Fitting a Nanobody to an Autophagy-Related Protein

A surface that mixes aromatic rings with acids and amides poses a double chemical problem. Nonpolar groups must be covered without crowding, while polar groups need new partners for the water they give up. The site considered here, on an autophagy-related protein from the fungal family Arthrodermataceae, has both kinds of group, many of them on loops.

Target sequence: MPSFKKNHSFERRKREASNTLQHQPDHIPLVCEKEENSDIVGVDCCKMLVPKELLVGQLMHVLRDRLKLPPEKALFILINNQLPSNSSLLSTVYDTHKDEDGFLYVKFMGENTFGTPGEK

Starting nanobody: EVQLVESGGGLVQAGGSLRLFCAASGFTLDNALVAWLRQAPGKRREWVAMIGASPNGEYADSVKDRFTISRDNAKNTVSLQMNSLKPEDTAIYFCAARKLTNEDGVKTKGHWGQGTQVTVSS

Modelled complex:
């Protein structure tokens, strides 16, 4: 399954992130990608630009709005394969976990991330 | 083969406490995403708490500040401390786990325990 990195060269991604940060230095460039097995309907990948002062928990609300998820549907994210604390400052997460291309990669998933009982 | 086994369930009065345990064999929990989920009669299964590599857990709003998830890597277990229990916490509680790392072309499989009954009487 294609991903943002597979479909865009490193040089293109790095140039895009650098240009974004140059023009909007108070923001963080994200690439949000749906986990392959997620039952979340809609876009599998989206680029986002969010304020540096945003908390991870607030990012979750922004993602819900962007994906048009109803409030009863759960949403979880992983950054660098870790479950971030909702109270973490996104700028701190960015400084720690940004990719070499300058984007922060966020994987999102729903309640079905564990599959179903008895599934092979 | 992988097994997850829940224990610690039982009958408790409202306001009481219980500690659930999830023990894994054939699967190391130290770099896994581990969750507790619950299912009350006639209701959909809902997530309760989740823990990743960080010692900090995440919680559903309904249990926040009452429940605490923690991992003991030496025993290869995850526990759920449940305080201030209410009748609406009555459910079968399941442990589920998956590896945090996906390799290219290999999908991460989730594993489930059999569940343990928690009954909170008024």
């Amino acid at each position: 399954m294609p991903s943002f990195k597979k479909n865009h060269s490193f040089e293109r991604r790095k140039r895009e992130a650098s240009n974004t940060l140059q023009h909007q230095p108070d923001h963080i460039p994200l690439v949000c990608e749906k986990e392959e097995n997620s039952d979340i309907v809609g876009v599998d990948c989206c680029k986002m630009l969010v304020p540096k002062e945003l908390l991870v928990g607030q990012l979750m609300h922004v993602l819900r709005d962007r994906l048009k998820l109803p409030p009863e549907k759960a949403l979880f994210i992983l950054i660098n394969n870790q479950l971030p604390s909702n109270s973490s400052l996104l700028s701190t997460v960015y400084d720690t976990h940004k990719d070499e291309d300058g984007f922060l990669y966020v994987k999102f998933m729903g309640e079905n991330t564990f599959g179903t009982p008895g599934e092979k | 083969e992988v097994q997850l086994v829940e224990s610690g369930g039982g009958l408790v009065q409202a306001g009481g406490s219980l500690r659930l345990f999830c023990a894994a064999s054939g699967f190391t929990l130290d770099n896994a995403l581990v969750a507790w989920l619950r299912q009350a009669p006639g209701k959909r299964r809902e997530w309760v708490a989740m823990i990743g590599a960080s010692p900090n857990g995440e919680y559903a709003d309904s249990v926040k500040d009452r429940f605490t998830i923690s991992r003991d890597n030496a025993k290869n277990t995850v526990s759920l401390q449940m305080n201030s229990l209410k009748p609406e916490d009555t459910a079968i509680y399941f442990c589920a786990a998956r590896k945090l790392t996906n390799e290219d072309g290999v999908k991460t499989k989730g594993h489930w325990g059999q569940g343990t009954q928690v009954t909170v009487s008024s």

All structures are models, and computation, not experiment, decides whether a substitution strengthens binding, weakens it or leaves it alone. Each trial modifies the parent sequence, meaning the best design so far. Numbering runs sequentially along each chain and follows no antibody scheme.

At the start, binder Leu33, Ala35, Met50, Ala96, Arg98 and Trp112 surround target Phe114. Binder Trp47 and Met50 cover target Phe76, and Arg98 forms a salt bridge with target Glu35.

Trial 1 makes Ala96→Leu in CDR3, and predicted binding is weaker. Both side chains lie against target Phe114, so the added carbons bring no new partner. Hydrophobic bulk helps only where there is room for it, and the alanine methyl probably fills this space already.

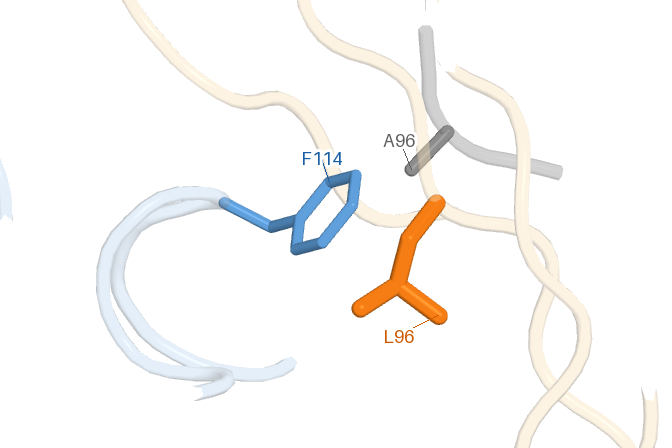
Ala96→Leu beside target Phe114, with the old side chain in gray, the new one in orange and the target in blue. Dashes in these pictures mark polar contacts in a single prediction; only those that persist from model to model count as bonds in the text.

In trial 2, Ala35→Phe in CDR1 is inferior by the score. Alanine touches target Phe114, but the variant yields no reliable model of the complex, so its contacts cannot be read. Crowding by the much larger side chain is plausible, though unconfirmed.

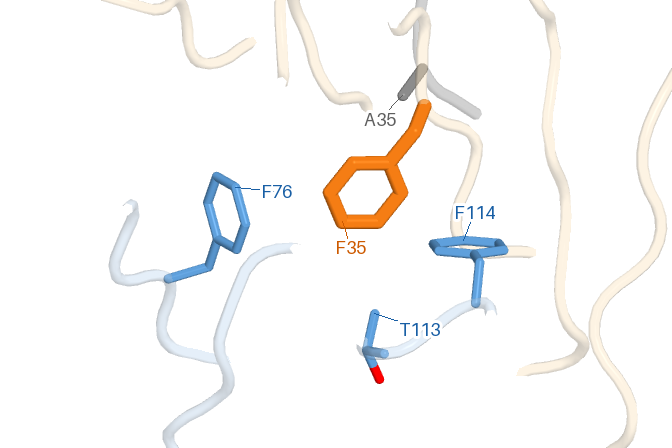
Ala35→Phe with target Phe76, Thr113 and Phe114.

Trial 3 introduces Asp104→Pro in CDR3, and predicted binding is stronger. Aspartate has no consistent partner, and proline only grazes target Ser3 and Glu36. The gains appear elsewhere: binder Leu33 meets target Met109, binder Ser54 meets target Gln82, and binder Arg98 meets target Asn37. Proline may restrict the loop to a useful shape, and removing a negative charge near Glu36 may also help. Pro104 joins the parent sequence.

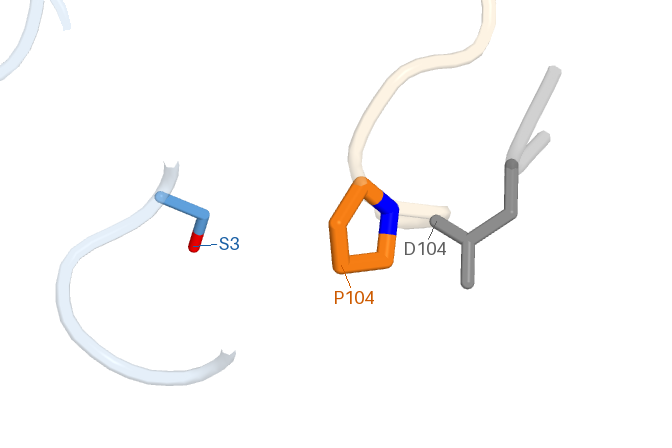
Asp104→Pro near target Ser3, with the old binder superimposed on the new pose.

Trial 4 combines Ser54→Arg/Thr108→Ser and is about level with the parent by the score. In CDR2, arginine keeps the contact with target Gln82 and adds a hydrogen bond to it. In CDR3, position 108 loses its backbone hydrogen bond to target Asn37, and Gly105 loses one to target Glu36, while binder Asn102 gains a bond to target Lys107. Gains and losses may cancel, and neither substitution is kept.

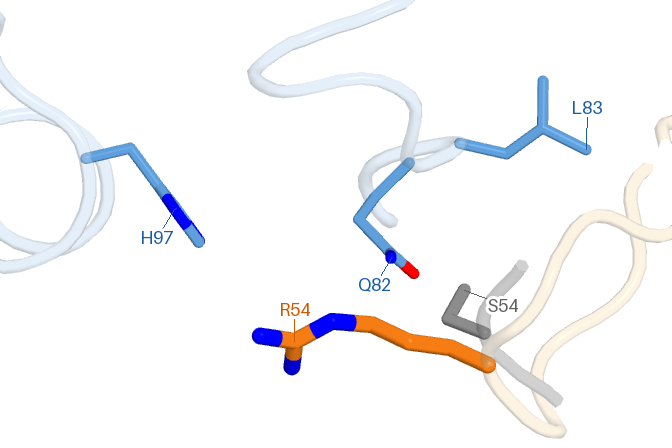
Ser54→Arg with target Gln82, Leu83 and His97.

With Gly52→Ala in CDR2, trial 5 is superior by the score. Glycine scarcely reaches target Leu83, whereas alanine rests against both Gln82 and Leu83. Next door, binder Ala53 gains a hydrogen bond between its backbone and that of target Asn81, and farther away Pro104 meets target Lys6. The methyl group appears to fill a small gap and settle CDR2 against the target loop. Ala52 is carried forward.

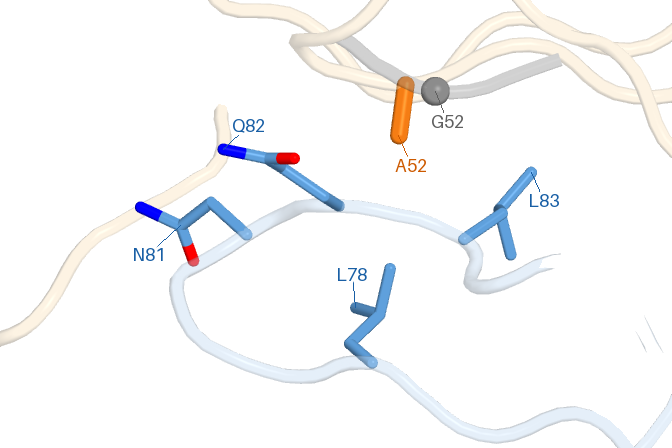
Gly52→Ala among target Leu78, Asn81, Gln82 and Leu83.

Trial 6 places Leu100→Thr/Lys107→Asn in CDR3, giving weaker predicted binding. Threonine stays against target Asn81 and adds a hydrogen bond, while asparagine stays against target Glu36 and now bonds to Asn37. However, binder Arg98 loses its own bond to Asn37, and Gly105 its backbone bond to Glu36. New hydrogen bonds may be worth little when they displace existing ones, although the cost cannot be assigned to either substitution alone.

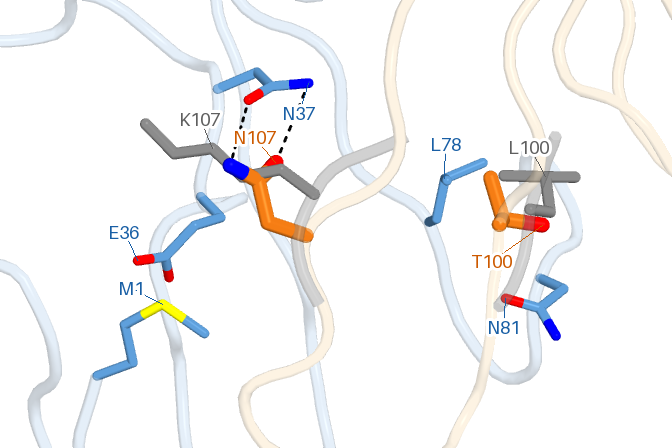
Leu100→Thr/Lys107→Asn with target Glu36, Asn37, Leu78 and Asn81.

In trial 7, Ala97→Val/Pro104→Tyr leaves predicted binding essentially unchanged. Position 97 of CDR3 remains at the fringe of target Phe114. Tyrosine lies against target Ser3 where proline meets Lys6, and binder Ala52 loses touch with target Gln82. The larger residues seem to exchange contacts without net benefit, so the parent sequence stands.

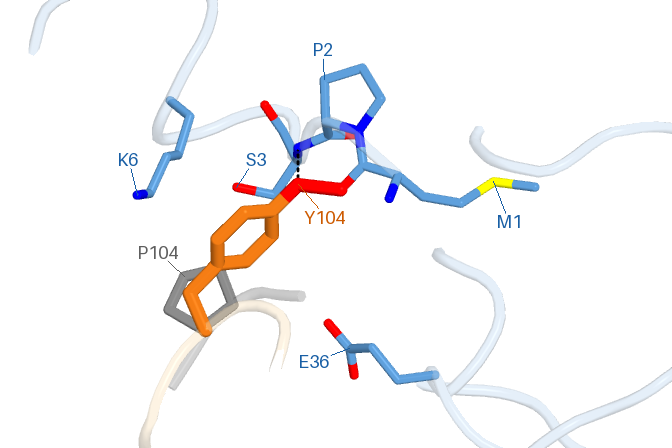
Pro104→Tyr near target Ser3, Lys6 and Glu36.

Trial 8 tests Met50→Tyr in CDR2, and predicted binding is far weaker. Methionine spans target Phe76, Leu83 and Phe114, but tyrosine retains only Phe76, and the nanobody shifts on the target. Binder Leu33 leaves target Met109 for Phe76 and Leu83, while Trp47 loses target Phe76 and Ala52 loses target Gln82. A flexible thioether chain can bend between nonpolar neighbors in a way that a rigid phenol ring apparently cannot.

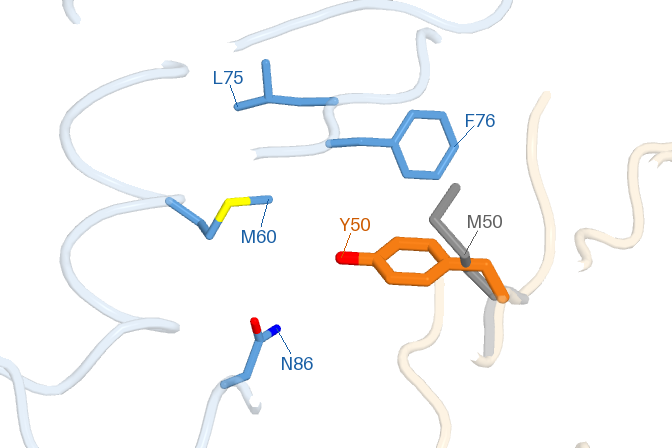
Met50→Tyr with target Met60, Leu75, Phe76 and Asn86, the old binder overlaid on the new pose.

Ala53→His/Arg98→His, in trial 9, is inferior by the score. His53 still touches target Asn81 but lacks the bond between backbones. In CDR3, His98 remains against target Asn37 and Phe114, yet gives up the salt bridge to Glu35 and the hydrogen bonds to Asn37 and Thr113. Short and mostly uncharged, histidine is probably a poor stand-in for arginine, though either substitution may contribute.

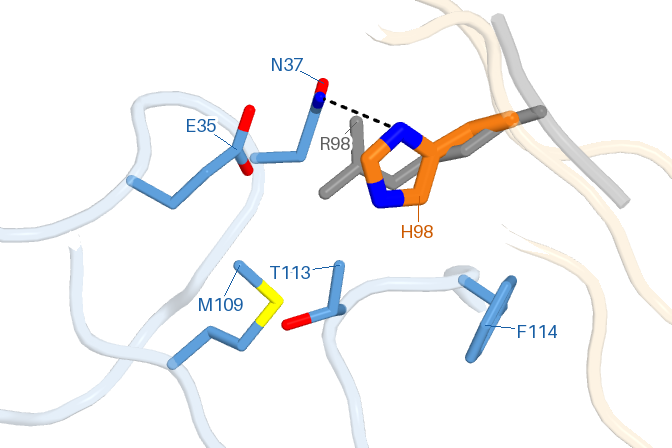
Arg98→His with target Glu35, Asn37, Thr113 and Phe114.

Trial 10 pairs Glu58→Ala/Gly110→Ala, with little change in predicted binding. Shortening residue 58 in CDR2 loosens its contact with target Phe76. The new methyl at 110 in CDR3 reaches target Phe114, while framework Trp112 loses target Gly115. These small effects may offset one another, and the pair is not retained.

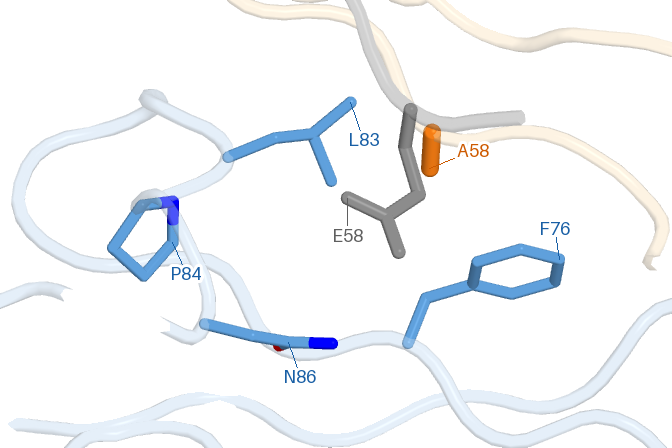
Glu58→Ala with target Phe76, Leu83, Pro84 and Asn86.

Trial 11 makes Ala35→Tyr, and the variant is inferior by the score. Tyrosine contacts target Phe114 as alanine does, but binder Arg98 loses its hydrogen bonds to target Thr113, and Ala52 parts from target Gln82. New backbone bonds from binder Thr101 and Pro104 to target Lys107 and Lys6, respectively, evidently do not compensate. Together with trial 2, this suggests that an aromatic ring is too large for position 35.

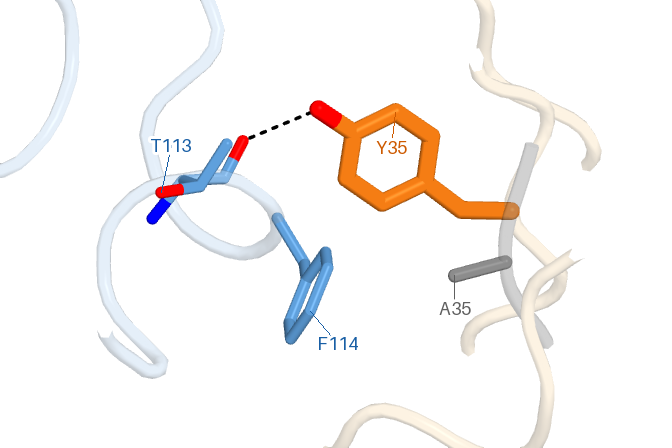
Ala35→Tyr beside target Thr113 and Phe114.

For Leu33→Trp/Arg98→His in trial 12, predicted binding is far weaker. In CDR1, tryptophan keeps the leucine contacts with target Met109 and Phe114 and extends to Glu35, Leu78 and Thr113. His98 bonds to target Asn37 but again lacks the links to Glu35 and Thr113. Broader coverage seems not to replace matched polar partners. Since tryptophan is not tested alone, its share of the loss is uncertain.

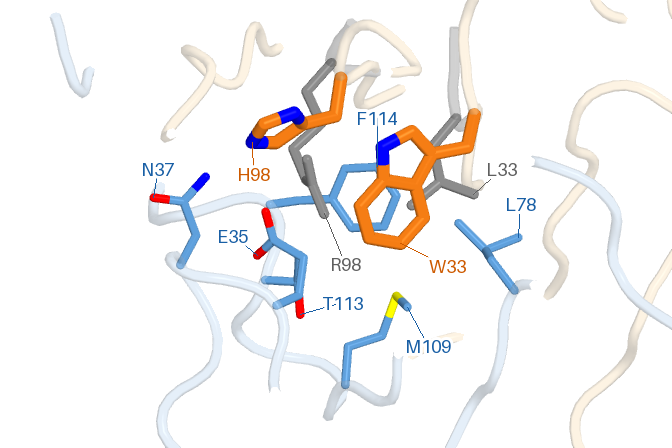
Leu33→Trp/Arg98→His with target Glu35, Asn37, Leu78, Met109, Thr113 and Phe114.

Trial 13 makes the single substitution Arg98→Phe, which weakens predicted binding. The ring touches target Glu35, Asn37, Thr113 and Phe114, the same neighbors as arginine, but offers no salt bridge or side-chain hydrogen bond. The backbone bonds from binder Ala53 to target Asn81 and from Gly105 to target Glu36 also disappear. Occupying this space is apparently insufficient: the charge and hydrogen-bond donors of arginine seem to matter, in agreement with both histidine variants.

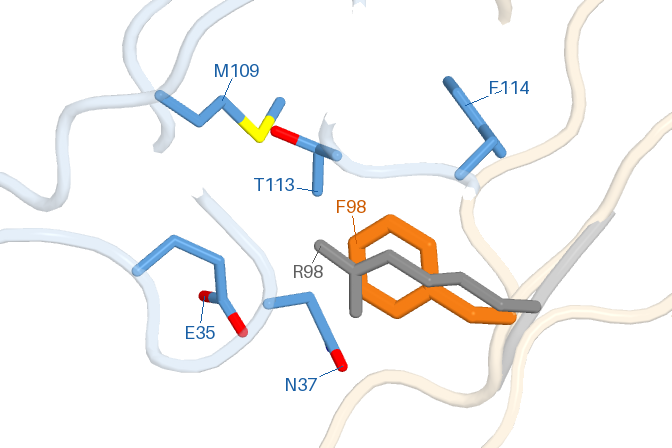
Arg98→Phe among target Glu35, Asn37, Thr113 and Phe114.

In trial 14, Ala96→Ile/Gly110→Ile is inferior by the score. Both isoleucines contact target Phe114, but binder Arg98 and Trp112 no longer rest against it. The branched side chains probably push aside established partners of the ring. This fits the result for leucine at 96, although the two positions are not separated here.

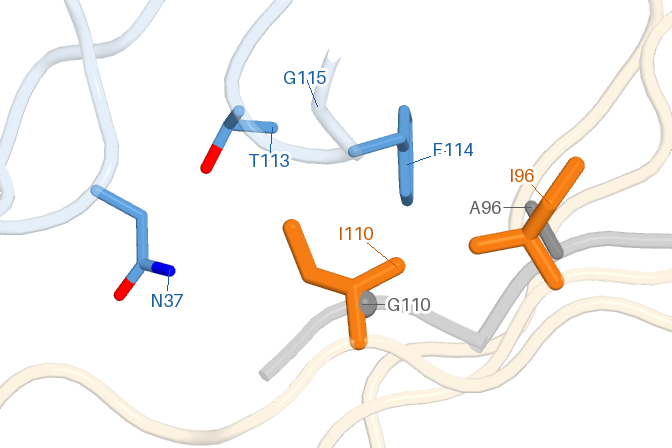
Ala96→Ile/Gly110→Ile with target Asn37, Thr113, Phe114 and Gly115.

Trial 15, Ile51→Leu in CDR2, gives about the same predicted binding. Either isomer only brushes target Leu83, which suggests that the branching pattern matters little at this peripheral position. Binder Lys107 loses contact with target Asn37 at no evident cost, and the parent keeps isoleucine.

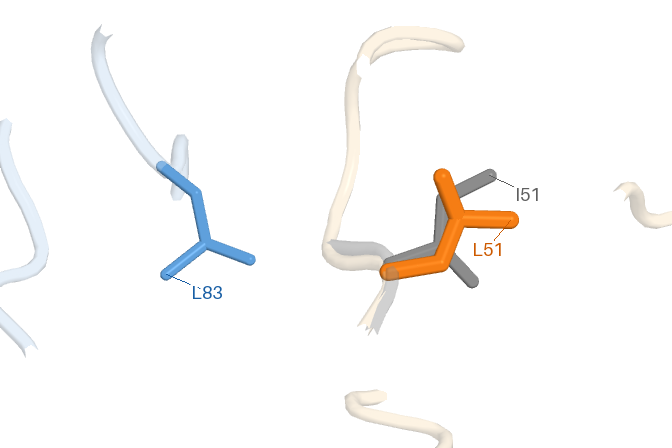
Ile51→Leu near target Leu83.

Trial 16 combines Ser54→Gly/Thr108→Gln and is superior by the score. The contacts do not explain why. Glycine has less contact with target Gln82 than serine, and glutamine preserves the backbone bond to target Asn37. Binder Arg98 loses its hydrogen bond to Asn37, binder Lys107 its contact with that residue, and Asn102 its bond to target Asn81. A more relaxed backbone is one possibility, but neither substitution can be credited alone. Both are kept.

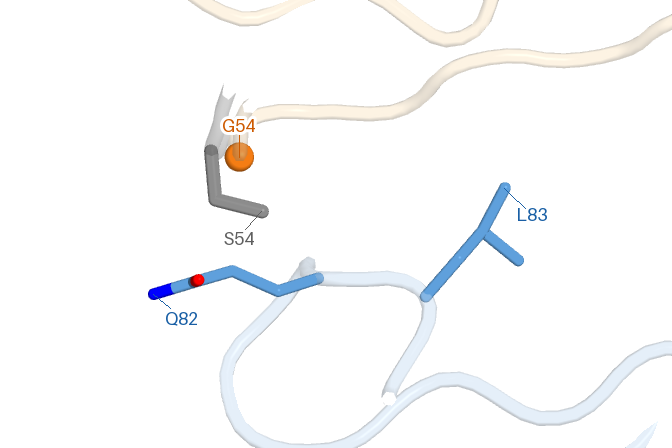
Ser54→Gly beside target Gln82 and Leu83.

The best design of the series therefore carries Gly52→Ala/Ser54→Gly/Asp104→Pro/Thr108→Gln. Its predicted binding is far stronger than that of the starting nanobody, and its interface is modelled with confidence.

Final sequence: EVQLVESGGGLVQAGGSLRLFCAASGFTLDNALVAWLRQAPGKRREWVAMIAAGPNGEYADSVKDRFTISRDNAKNTVSLQMNSLKPEDTAIYFCAARKLTNEPGVKQKGHWGQGTQVTVSS

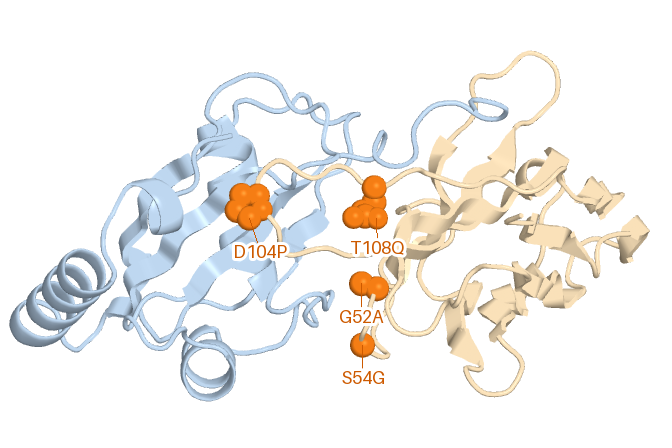
The whole final complex, with the target in pale blue, the binder in pale orange and side chains that differ from the start as orange spheres.

For this target, the predictions favor a closely fitted, largely nonpolar enclosure for its Phe114. Binder Leu33 and Trp112 supply the larger surfaces, Ala35 and Ala96 stay small, and flexible Met50 connects the enclosure to target Phe76 and Leu83. Framework Trp47 and Arg45 extend the coverage over target Phe76 and Pro117, respectively. At binder position 98 they favor arginine, which lies against Phe114 while pairing with target Glu35 and Thr113.

Around this center, the predictions favor alanine at binder position 52, proline over aspartate at 104, and Gly54 together with Gln108. Backbone hydrogen bonds from binder residues 53, 105 and 108 hold the loops to target Asn81, Glu36 and Asn37. The changes to avoid are aromatic rings at 35 or 50, larger aliphatic groups at 96, and any exchange of the charge and hydrogen bonds of Arg98 for surface contact alone.